An arginine set among histidines marks the site on the integrase that this 80-residue helical minibinder was modelled against. All structures and outcomes were computed rather than measured, with each mutation's effect inferred from the predicted interface.

Target sequence: MASYVKRSGKWQARISWYDTAGKRRFKNKGGFTTKSLAKKWAVENEANLAKGILTDKEITFADYVDQWVTTYKEPKVAKITLDRYHYTANEVRRFFKLTPIRQVTRTMYQEFINDYGSCHAPPTVKKVNSYIRSAVKSAILDDYLIKDFTQGVELNSDKSRSIKVDYLNKAEIHRLIQHAEAGLTRRYTSRHMIVTAIYTGMRLAEIQALTWSDIDWIKSTITINKSWDAHTRQFKPTKTESSNRVIKVNRHLLALLRGLRTHSKSNMVFLTQFGTIPTSNAVNKTLRTLLADLGINRQNFHFHSLRHSHVALLLASGIDLYAISKRLGHSSTVITSNTYAYLIDEYKAQTDELIIAALESI

Starting binder: MSAYSKFFDLQDQIQEKFDLDDDEFDEVFERVVERNYDSDDADYLINGPDPDEDDEELWEKRLDALYIVLNEAEDYLDDR

The two are predicted to dock like this:
Amino acid sequence: MASYVKRSGKWQARISWYDTAGKRRFKNKGGFTTKSLAKKWAVENEANLAKGILTDKEITFADYVDQWVTTYKEPKVAKITLDRYHYTANEVRRFFKLTPIRQVTRTMYQEFINDYGSCHAPPTVKKVNSYIRSAVKSAILDDYLIKDFTQGVELNSDKSRSIKVDYLNKAEIHRLIQHAEAGLTRRYTSRHMIVTAIYTGMRLAEIQALTWSDIDWIKSTITINKSWDAHTRQFKPTKTESSNRVIKVNRHLLALLRGLRTHSKSNMVFLTQFGTIPTSNAVNKTLRTLLADLGINRQNFHFHSLRHSHVALLLASGIDLYAISKRLGHSSTVITSNTYAYLIDEYKAQTDELIIAALESI
Amino acid sequence: MSAYSKFFDLQDQIQEKFDLDDDEFDEVFERVVERNYDSDDADYLINGPDPDEDDEELWEKRLDALYIVLNEAEDYLDDR
Repeated sequence: MASYVKRSGKWQARISWYDTAGKRRFKNKGGFTTKSLAKKWAVENEANLAKGILTDKEITFADYVDQWVTTYKEPKVAKITLDRYHYTANEVRRFFKLTPIRQVTRTMYQEFINDYGSCHAPPTVKKVNSYIRSAVKSAILDDYLIKDFTQGVELNSDKSRSIKVDYLNKAEIHRLIQHAEAGLTRRYTSRHMIVTAIYTGMRLAEIQALTWSDIDWIKSTITINKSWDAHTRQFKPTKTESSNRVIKVNRHLLALLRGLRTHSKSNMVFLTQFGTIPTSNAVNKTLRTLLADLGINRQNFHFHSLRHSHVALLLASGIDLYAISKRLGHSSTVITSNTYAYLIDEYKAQTDELIIAALESI
Repeated sequence: MSAYSKFFDLQDQIQEKFDLDDDEFDEVFERVVERNYDSDDADYLINGPDPDEDDEELWEKRLDALYIVLNEAEDYLDDR
């Protein structure tokens, strides 16, 4: 039910209803220059009440997103995912501050996306928008809002931001191999493990588990069918059949390993001077020292990055993705292509040249 | 861009790159952190206090861990 009163030359409209608890509630707005404008406001708000929408609920956009996270997400998700929702809430608060959710327009939301996207990657902008859209849909169900102001937004992002796994180029690989090999000793096999990773692309746990019986000196192959579990200090079989593989290796690596075997007292290829398997920490410390000596500054490069460097070398040499996928022990080429898409794209011109050469050779 | 903001920018790129949903990412993050960090540090990175975006030390450590995740996530893709 609506009423109108004129105060200080301006009109005020007031509407009233009964809430679900039977308590009488009021909503009013003043400052209208004409009675007609006050009536328009009242009619609009009475229509919302007739639809079951509670029009006295006021909350800032930022406060609603925080409440939404606490109520609907906190009990449901793991800690890191919860922190991701809180991050989204904080970005809403940074931009919208104290803006009431009912005052957020499609234009204001588009401005937020443009601002956020100016320094964020496409997947990040997509995820933030997805979370905010879920919160806004929830706000509509909770009667805070009628219209979805996120509808029809066009996503903008910084497409120059892309992620890559770390890898070394061919010249850096060559320098690393030479430097590692200059300091080989039979008492400390971490350098042998680094060189082995470069030539094979094997995982650290697979290299740690390598035995002399895995090496076929005549066929020049290494059989990979187990890994080292540092927690239990035991071998584990590889989890999938695709991880079980036999790889061809070059004569240089075999010569390096044969030199190590000549004085070996164990089944294990790589041991410390104390008869223990070299730890991840020990091998990574050696790797960091070697890279520092060479002036190769890679902030996030570690032992697994040698496997990425192996792939980069093979791709640069024109080796096909399926062969690389099988050599790495991937169950699907999708894993390989997703990991190395940026390298595949980088060598497109070389691939096109090989295609043309093959066609011209007919 | 703060370490806080960089963390989530990188996380979302990792999830798209490796086609990981939030539950799969959480599992990969926990496994990689538990493998590469001492138990106290791993617990702090996984389950630490409610994050304050101004806690630069926490977020720099988490960001460092996330770069390790980027380089090692490939290992876990066959296990899902």

That arginine, the target's Arg307, faced binder helix 4, along with its neighbours His304, His308 and His330. Helix 1 ran past target Tyr87, Thr124 and Ile163, while helix 2 lay against target Ile80.

## Design 1: E34K and E53R

Binder Glu34, in helix 2, and Glu53, in a loop, only grazed target His231 and Asn90, respectively. In the prediction, E34K and E53R likely left complex formation unaffected, and the starting binder remained the current lead. Neither new side chain found a steady partner, suggesting that these positions were too peripheral for charge to matter much.

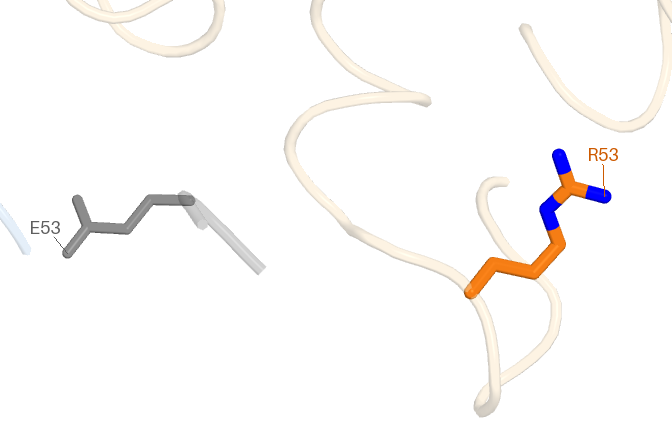
E53R, with the old binder laid onto the new pose, the old side chain gray and the new one orange; target residues, elsewhere blue, are too distant to be drawn. These views use one predicted model apiece and draw its polar contacts as dashes; the description keeps to bonds found in a majority of the models.

## Design 2: D9E and Y67R

Asp9 in binder helix 1 hydrogen-bonded to target Thr124 and the Ala121 backbone and formed a salt bridge with Arg161, while Tyr67 in helix 4 rested on target Asn300. D9E with Y67R was predicted to destabilize the complex and was dropped. Glu9 kept Ala121 and Arg161 but lost target His120 and Thr124, and Arg67 scarcely reached Asn300. Glutamate may have been too long for this polar niche, though either mutation could be responsible.

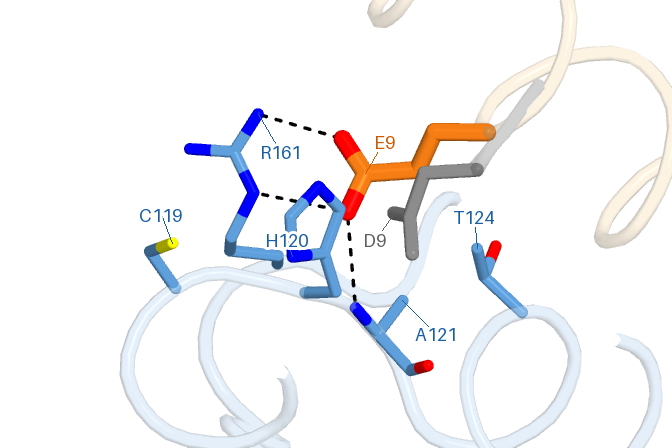
D9E among target His120, Ala121, Thr124 and Arg161.

## Design 3: G48Y, Y67T and E74K

The binder's loop residue Gly48 brushed target Lys79, and Tyr67 met Asn300. Glu74, in helix 4, paired with target Arg307 and hydrogen-bonded to His304 and His330. With G48Y, Y67T and E74K in place, predicted engagement was far worse than for the current lead, which stood. No reliable pose emerged, so contacts could not explain the loss. Repulsion between Lys74 and target Arg307 was one plausible cause.

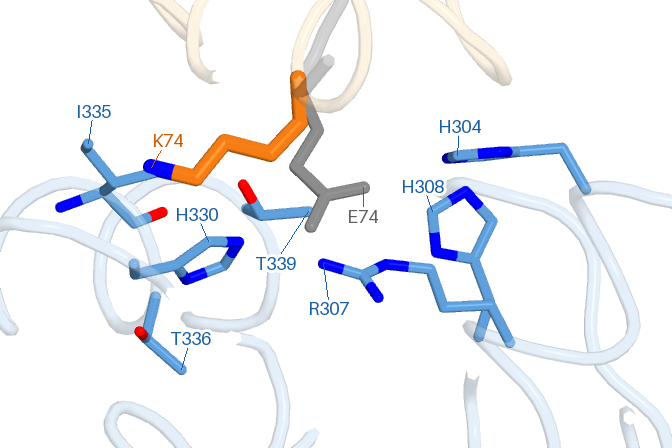
E74K laid onto the earlier design's pose, near target His304, Arg307, His308 and His330.

## Design 4: N71T

Asn71 in binder helix 4 hydrogen-bonded to the backbones of target Asp166 and Asn300 and touched His302. As modelled, N71T likely favored complex formation, and this design became the current lead. Thr71 gave up those bonds but sat against target His302 and His304, and binder Asp78 gained contact with Ile335. A compact, branched side chain apparently suited the histidine surface better.

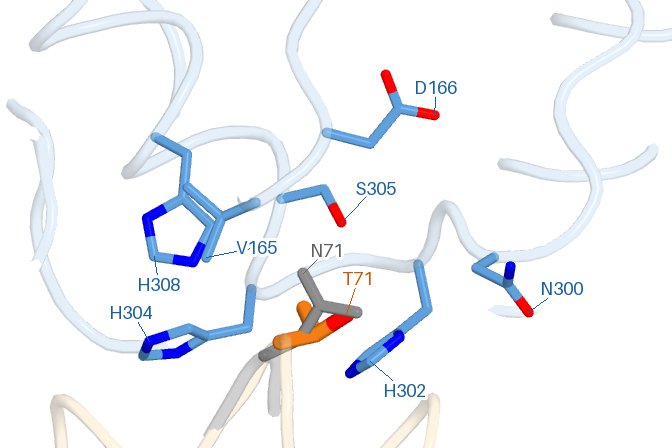
N71T beside target Asp166, Asn300, His302, His304 and His308.

## Design 5: Q15E, T71N and L77V

Gln15 in binder helix 1 skimmed target Lys127; in helix 4, Thr71 lay against the histidines and Leu77 against target Ile335. The computed outcome of Q15E, T71N and L77V was a less stable complex, so none was kept. Glu15 gained a salt bridge to Lys127, but the shorter Val77 lost Ile335. Undoing the favorable threonine probably contributed, perhaps alongside that lost hydrophobic contact.

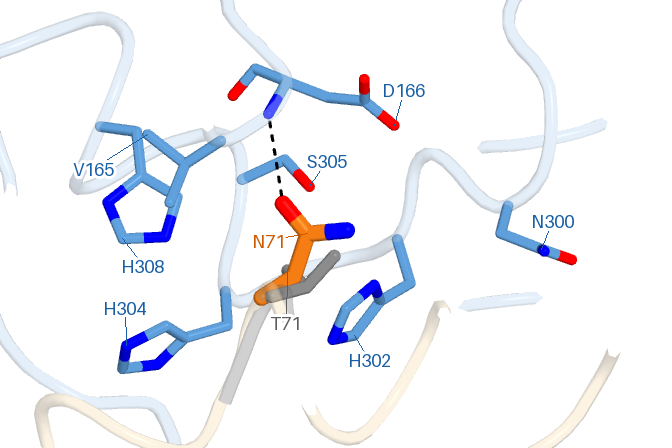
T71N with target Asp166, His302, His304 and His308.

## Design 6: Q13L, P49L and E74L

Gln13 in binder helix 1 nestled against target Ala121, Pro123 and Ile163, loop residue Pro49 grazed target Lys79, and Glu74 held Arg307. With Q13L, P49L and E74L, the target was predicted to be engaged far less well, and the current lead stayed. The binder shifted, with Leu13 retaining its neighbours and Leu49 making no steady contact. Leu74 touched only target Ile335, so loss of the glutamate's polar network was the likeliest cause, though it was not isolated.

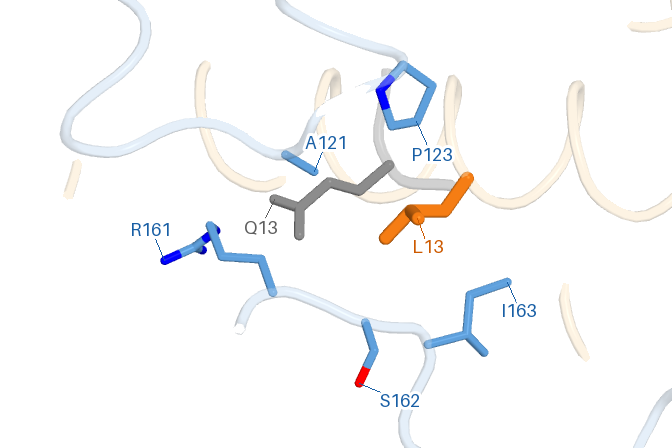
Q13L against target Ala121, Pro123, Ser162 and Ile163.

## Design 7: L10V and Q11R

In binder helix 1, Leu10 contacted target Ile163, and Gln11 lightly touched target Ile80 and Arg84. L10V and Q11R were predicted to favor complex formation and were carried forward. Val10 kept Ile163, Arg11 lay along Arg84 despite their like charges, and binder Gln13 gained a hydrogen bond to the target's Arg161 backbone. The helix may have seated better, but neither mutation could be credited alone.

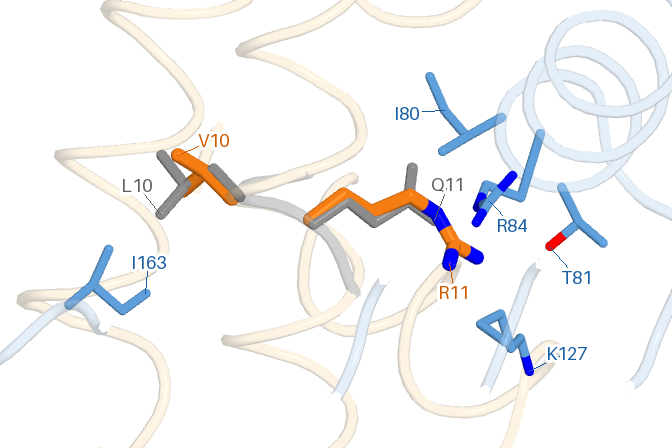
Q11R and L10V with target Ile80, Arg84, Lys127 and Ile163.

## Design 8: E16Q and D19S

Glu16 in binder helix 1 touched target Pro123 and paired with Lys126, while loop residue Asp19 brushed target Asn338. E16Q and D19S left the modelled complex about as stable and were not adopted. Gln16 lost the salt bridge, Ser19 hydrogen-bonded to Asn338, and helix 4 lost contacts with target His302. These changes may have cancelled out, or each mattered little.

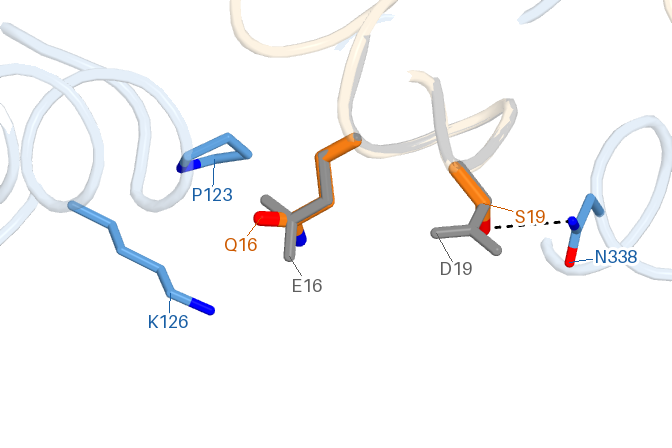
E16Q and D19S near target Pro123, Lys126 and Asn338.

## Design 9: E16M, K17I and D75R

Binder Glu16 paired with target Lys126, its neighbour Lys17 bonded to the target backbone at Asn338 and Thr339, and Asp75 in helix 4 formed a salt bridge with target Arg203. With E16M, K17I and D75R, predicted engagement fell below that of the current lead, which was retained. The pose moved: Met16 met target Pro123 and Asn338, Ile17 turned to Ile163 and Val165, and Arg75 left Arg203. Charge repulsion at position 75 may have driven the shift.

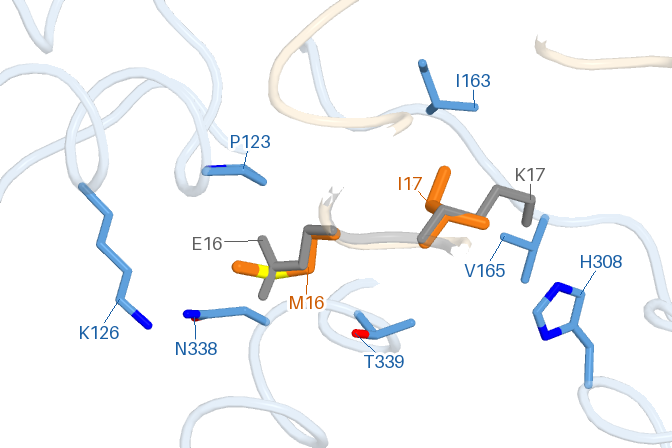
K17I and E16M, with the old binder laid onto the new pose, near target Pro123, Ile163, Val165 and Asn338.

## Design 10: S5D, D50S and E72Q

Ser5 in binder helix 1 hardly reached target Tyr87, loop residue Asp50 paired with target Lys79, and Glu72 in helix 4 hydrogen-bonded to target His302. By prediction, S5D, D50S and E72Q likely favored complex formation, and all entered the current lead. Asp5 hydrogen-bonded to Tyr87 despite the nearby target Glu91, Ser50 bonded to target Lys79 and Asp83, and Gln72 kept only His304. Together, the new hydrogen bonds may have outweighed the losses.

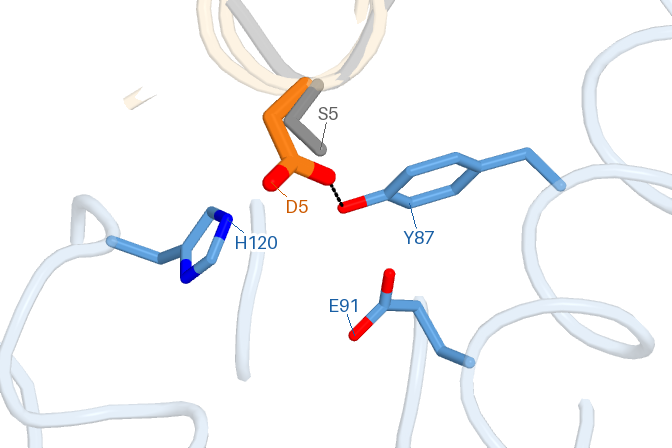
S5D beside target Tyr87, Glu91 and His120.

## Design 11: Y4A and Y67E

Tyr4 in binder helix 1 leaned on target Tyr87 and hydrogen-bonded to Asn90, while binder Tyr67 covered Asn300. Y4A with Y67E destabilized the predicted complex and was set aside. Ala4 still touched Tyr87 but lost Asn90, binder Asp5 lost its bond to Tyr87, and Glu67 made only glancing contacts. Removing aromatic surface at either position could explain the decline.

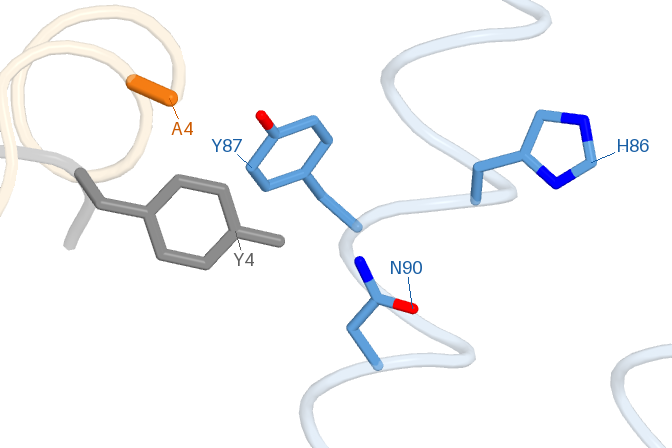
Y4A with target His86, Tyr87 and Asn90.

## Design 12: K17L

Binder Lys17 still hydrogen-bonded to the target backbone at Asn338 and Thr339. With K17L, the target was expected to be engaged about as well as by the current lead, which stayed. Leu17 merely grazed Asn338, and binder Val10 lost Ile163. The lysine's bonds apparently added little, perhaps because fixing a flexible side chain has its own cost.

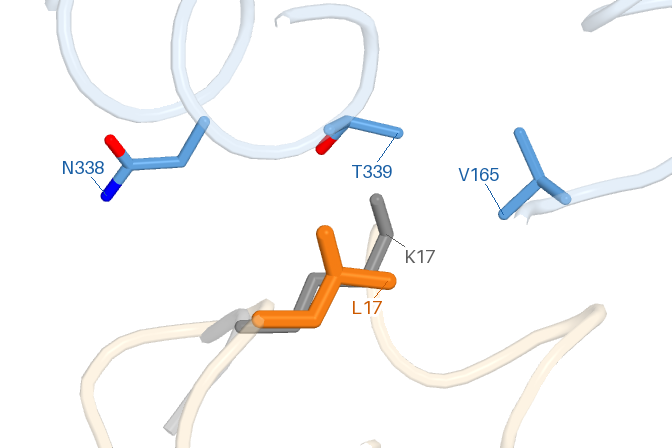
K17L near target Val165, Asn338 and Thr339.

## Design 13: D43E

Asp43 in binder helix 3 had no stable contact with the target. D43E likely left predicted complex formation unaffected and was not kept. Glu43 was equally unengaged, consistent with a conservative change away from the interface.

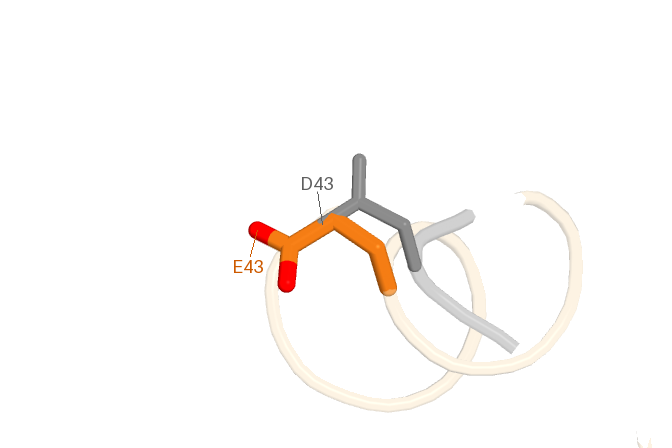
D43E, with no target residue close enough to be drawn.

## The best design and what the predictions favored

Design 10 was the best overall, combining S5D, L10V, Q11R, D50S, N71T and E72Q. Its interface was modelled with confidence, and it was predicted to engage the target far better than the starting binder.

Final binder: MSAYDKFFDVRDQIQEKFDLDDDEFDEVFERVVERNYDSDDADYLINGPSPDEDDEELWEKRLDALYIVLTQAEDYLDDR

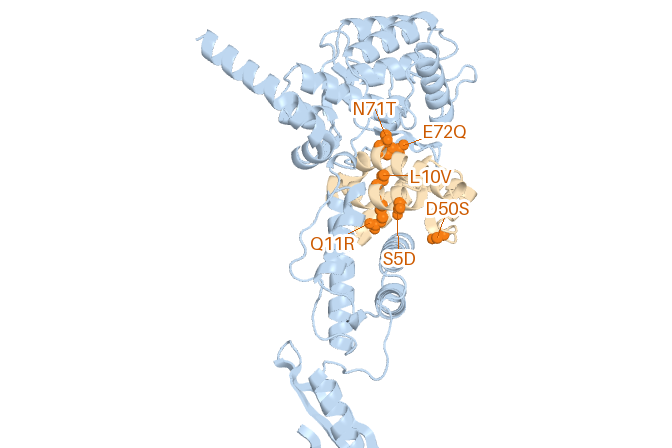
The final complex, with the target pale blue, the binder pale orange and side chains that differ from the start as orange spheres.

The predictions favored a binder anchored by helices 1 and 4. On helix 4, that meant acids at positions 74 and 75 facing target Arg307 and Arg203, leucine at 77, tyrosine at 67, and threonine rather than asparagine at 71. On helix 1, it meant tyrosine at 4, short acids at 5 and 9, and Val10 together with Arg11. Only the threonine's benefit was isolated; the other preferences were inferred from grouped mutations. Binder Phe8, Asp12, Phe25 and Phe29 also lined the interface but were never varied.

Binder positions 17, 34, 43 and 53 tolerated change, as did polar replacements at 16 and 19. The predictions argued against lengthening Asp9, shortening Leu77 or removing the interface tyrosines, and most strongly against designs that replaced Glu74 with a basic or hydrophobic residue.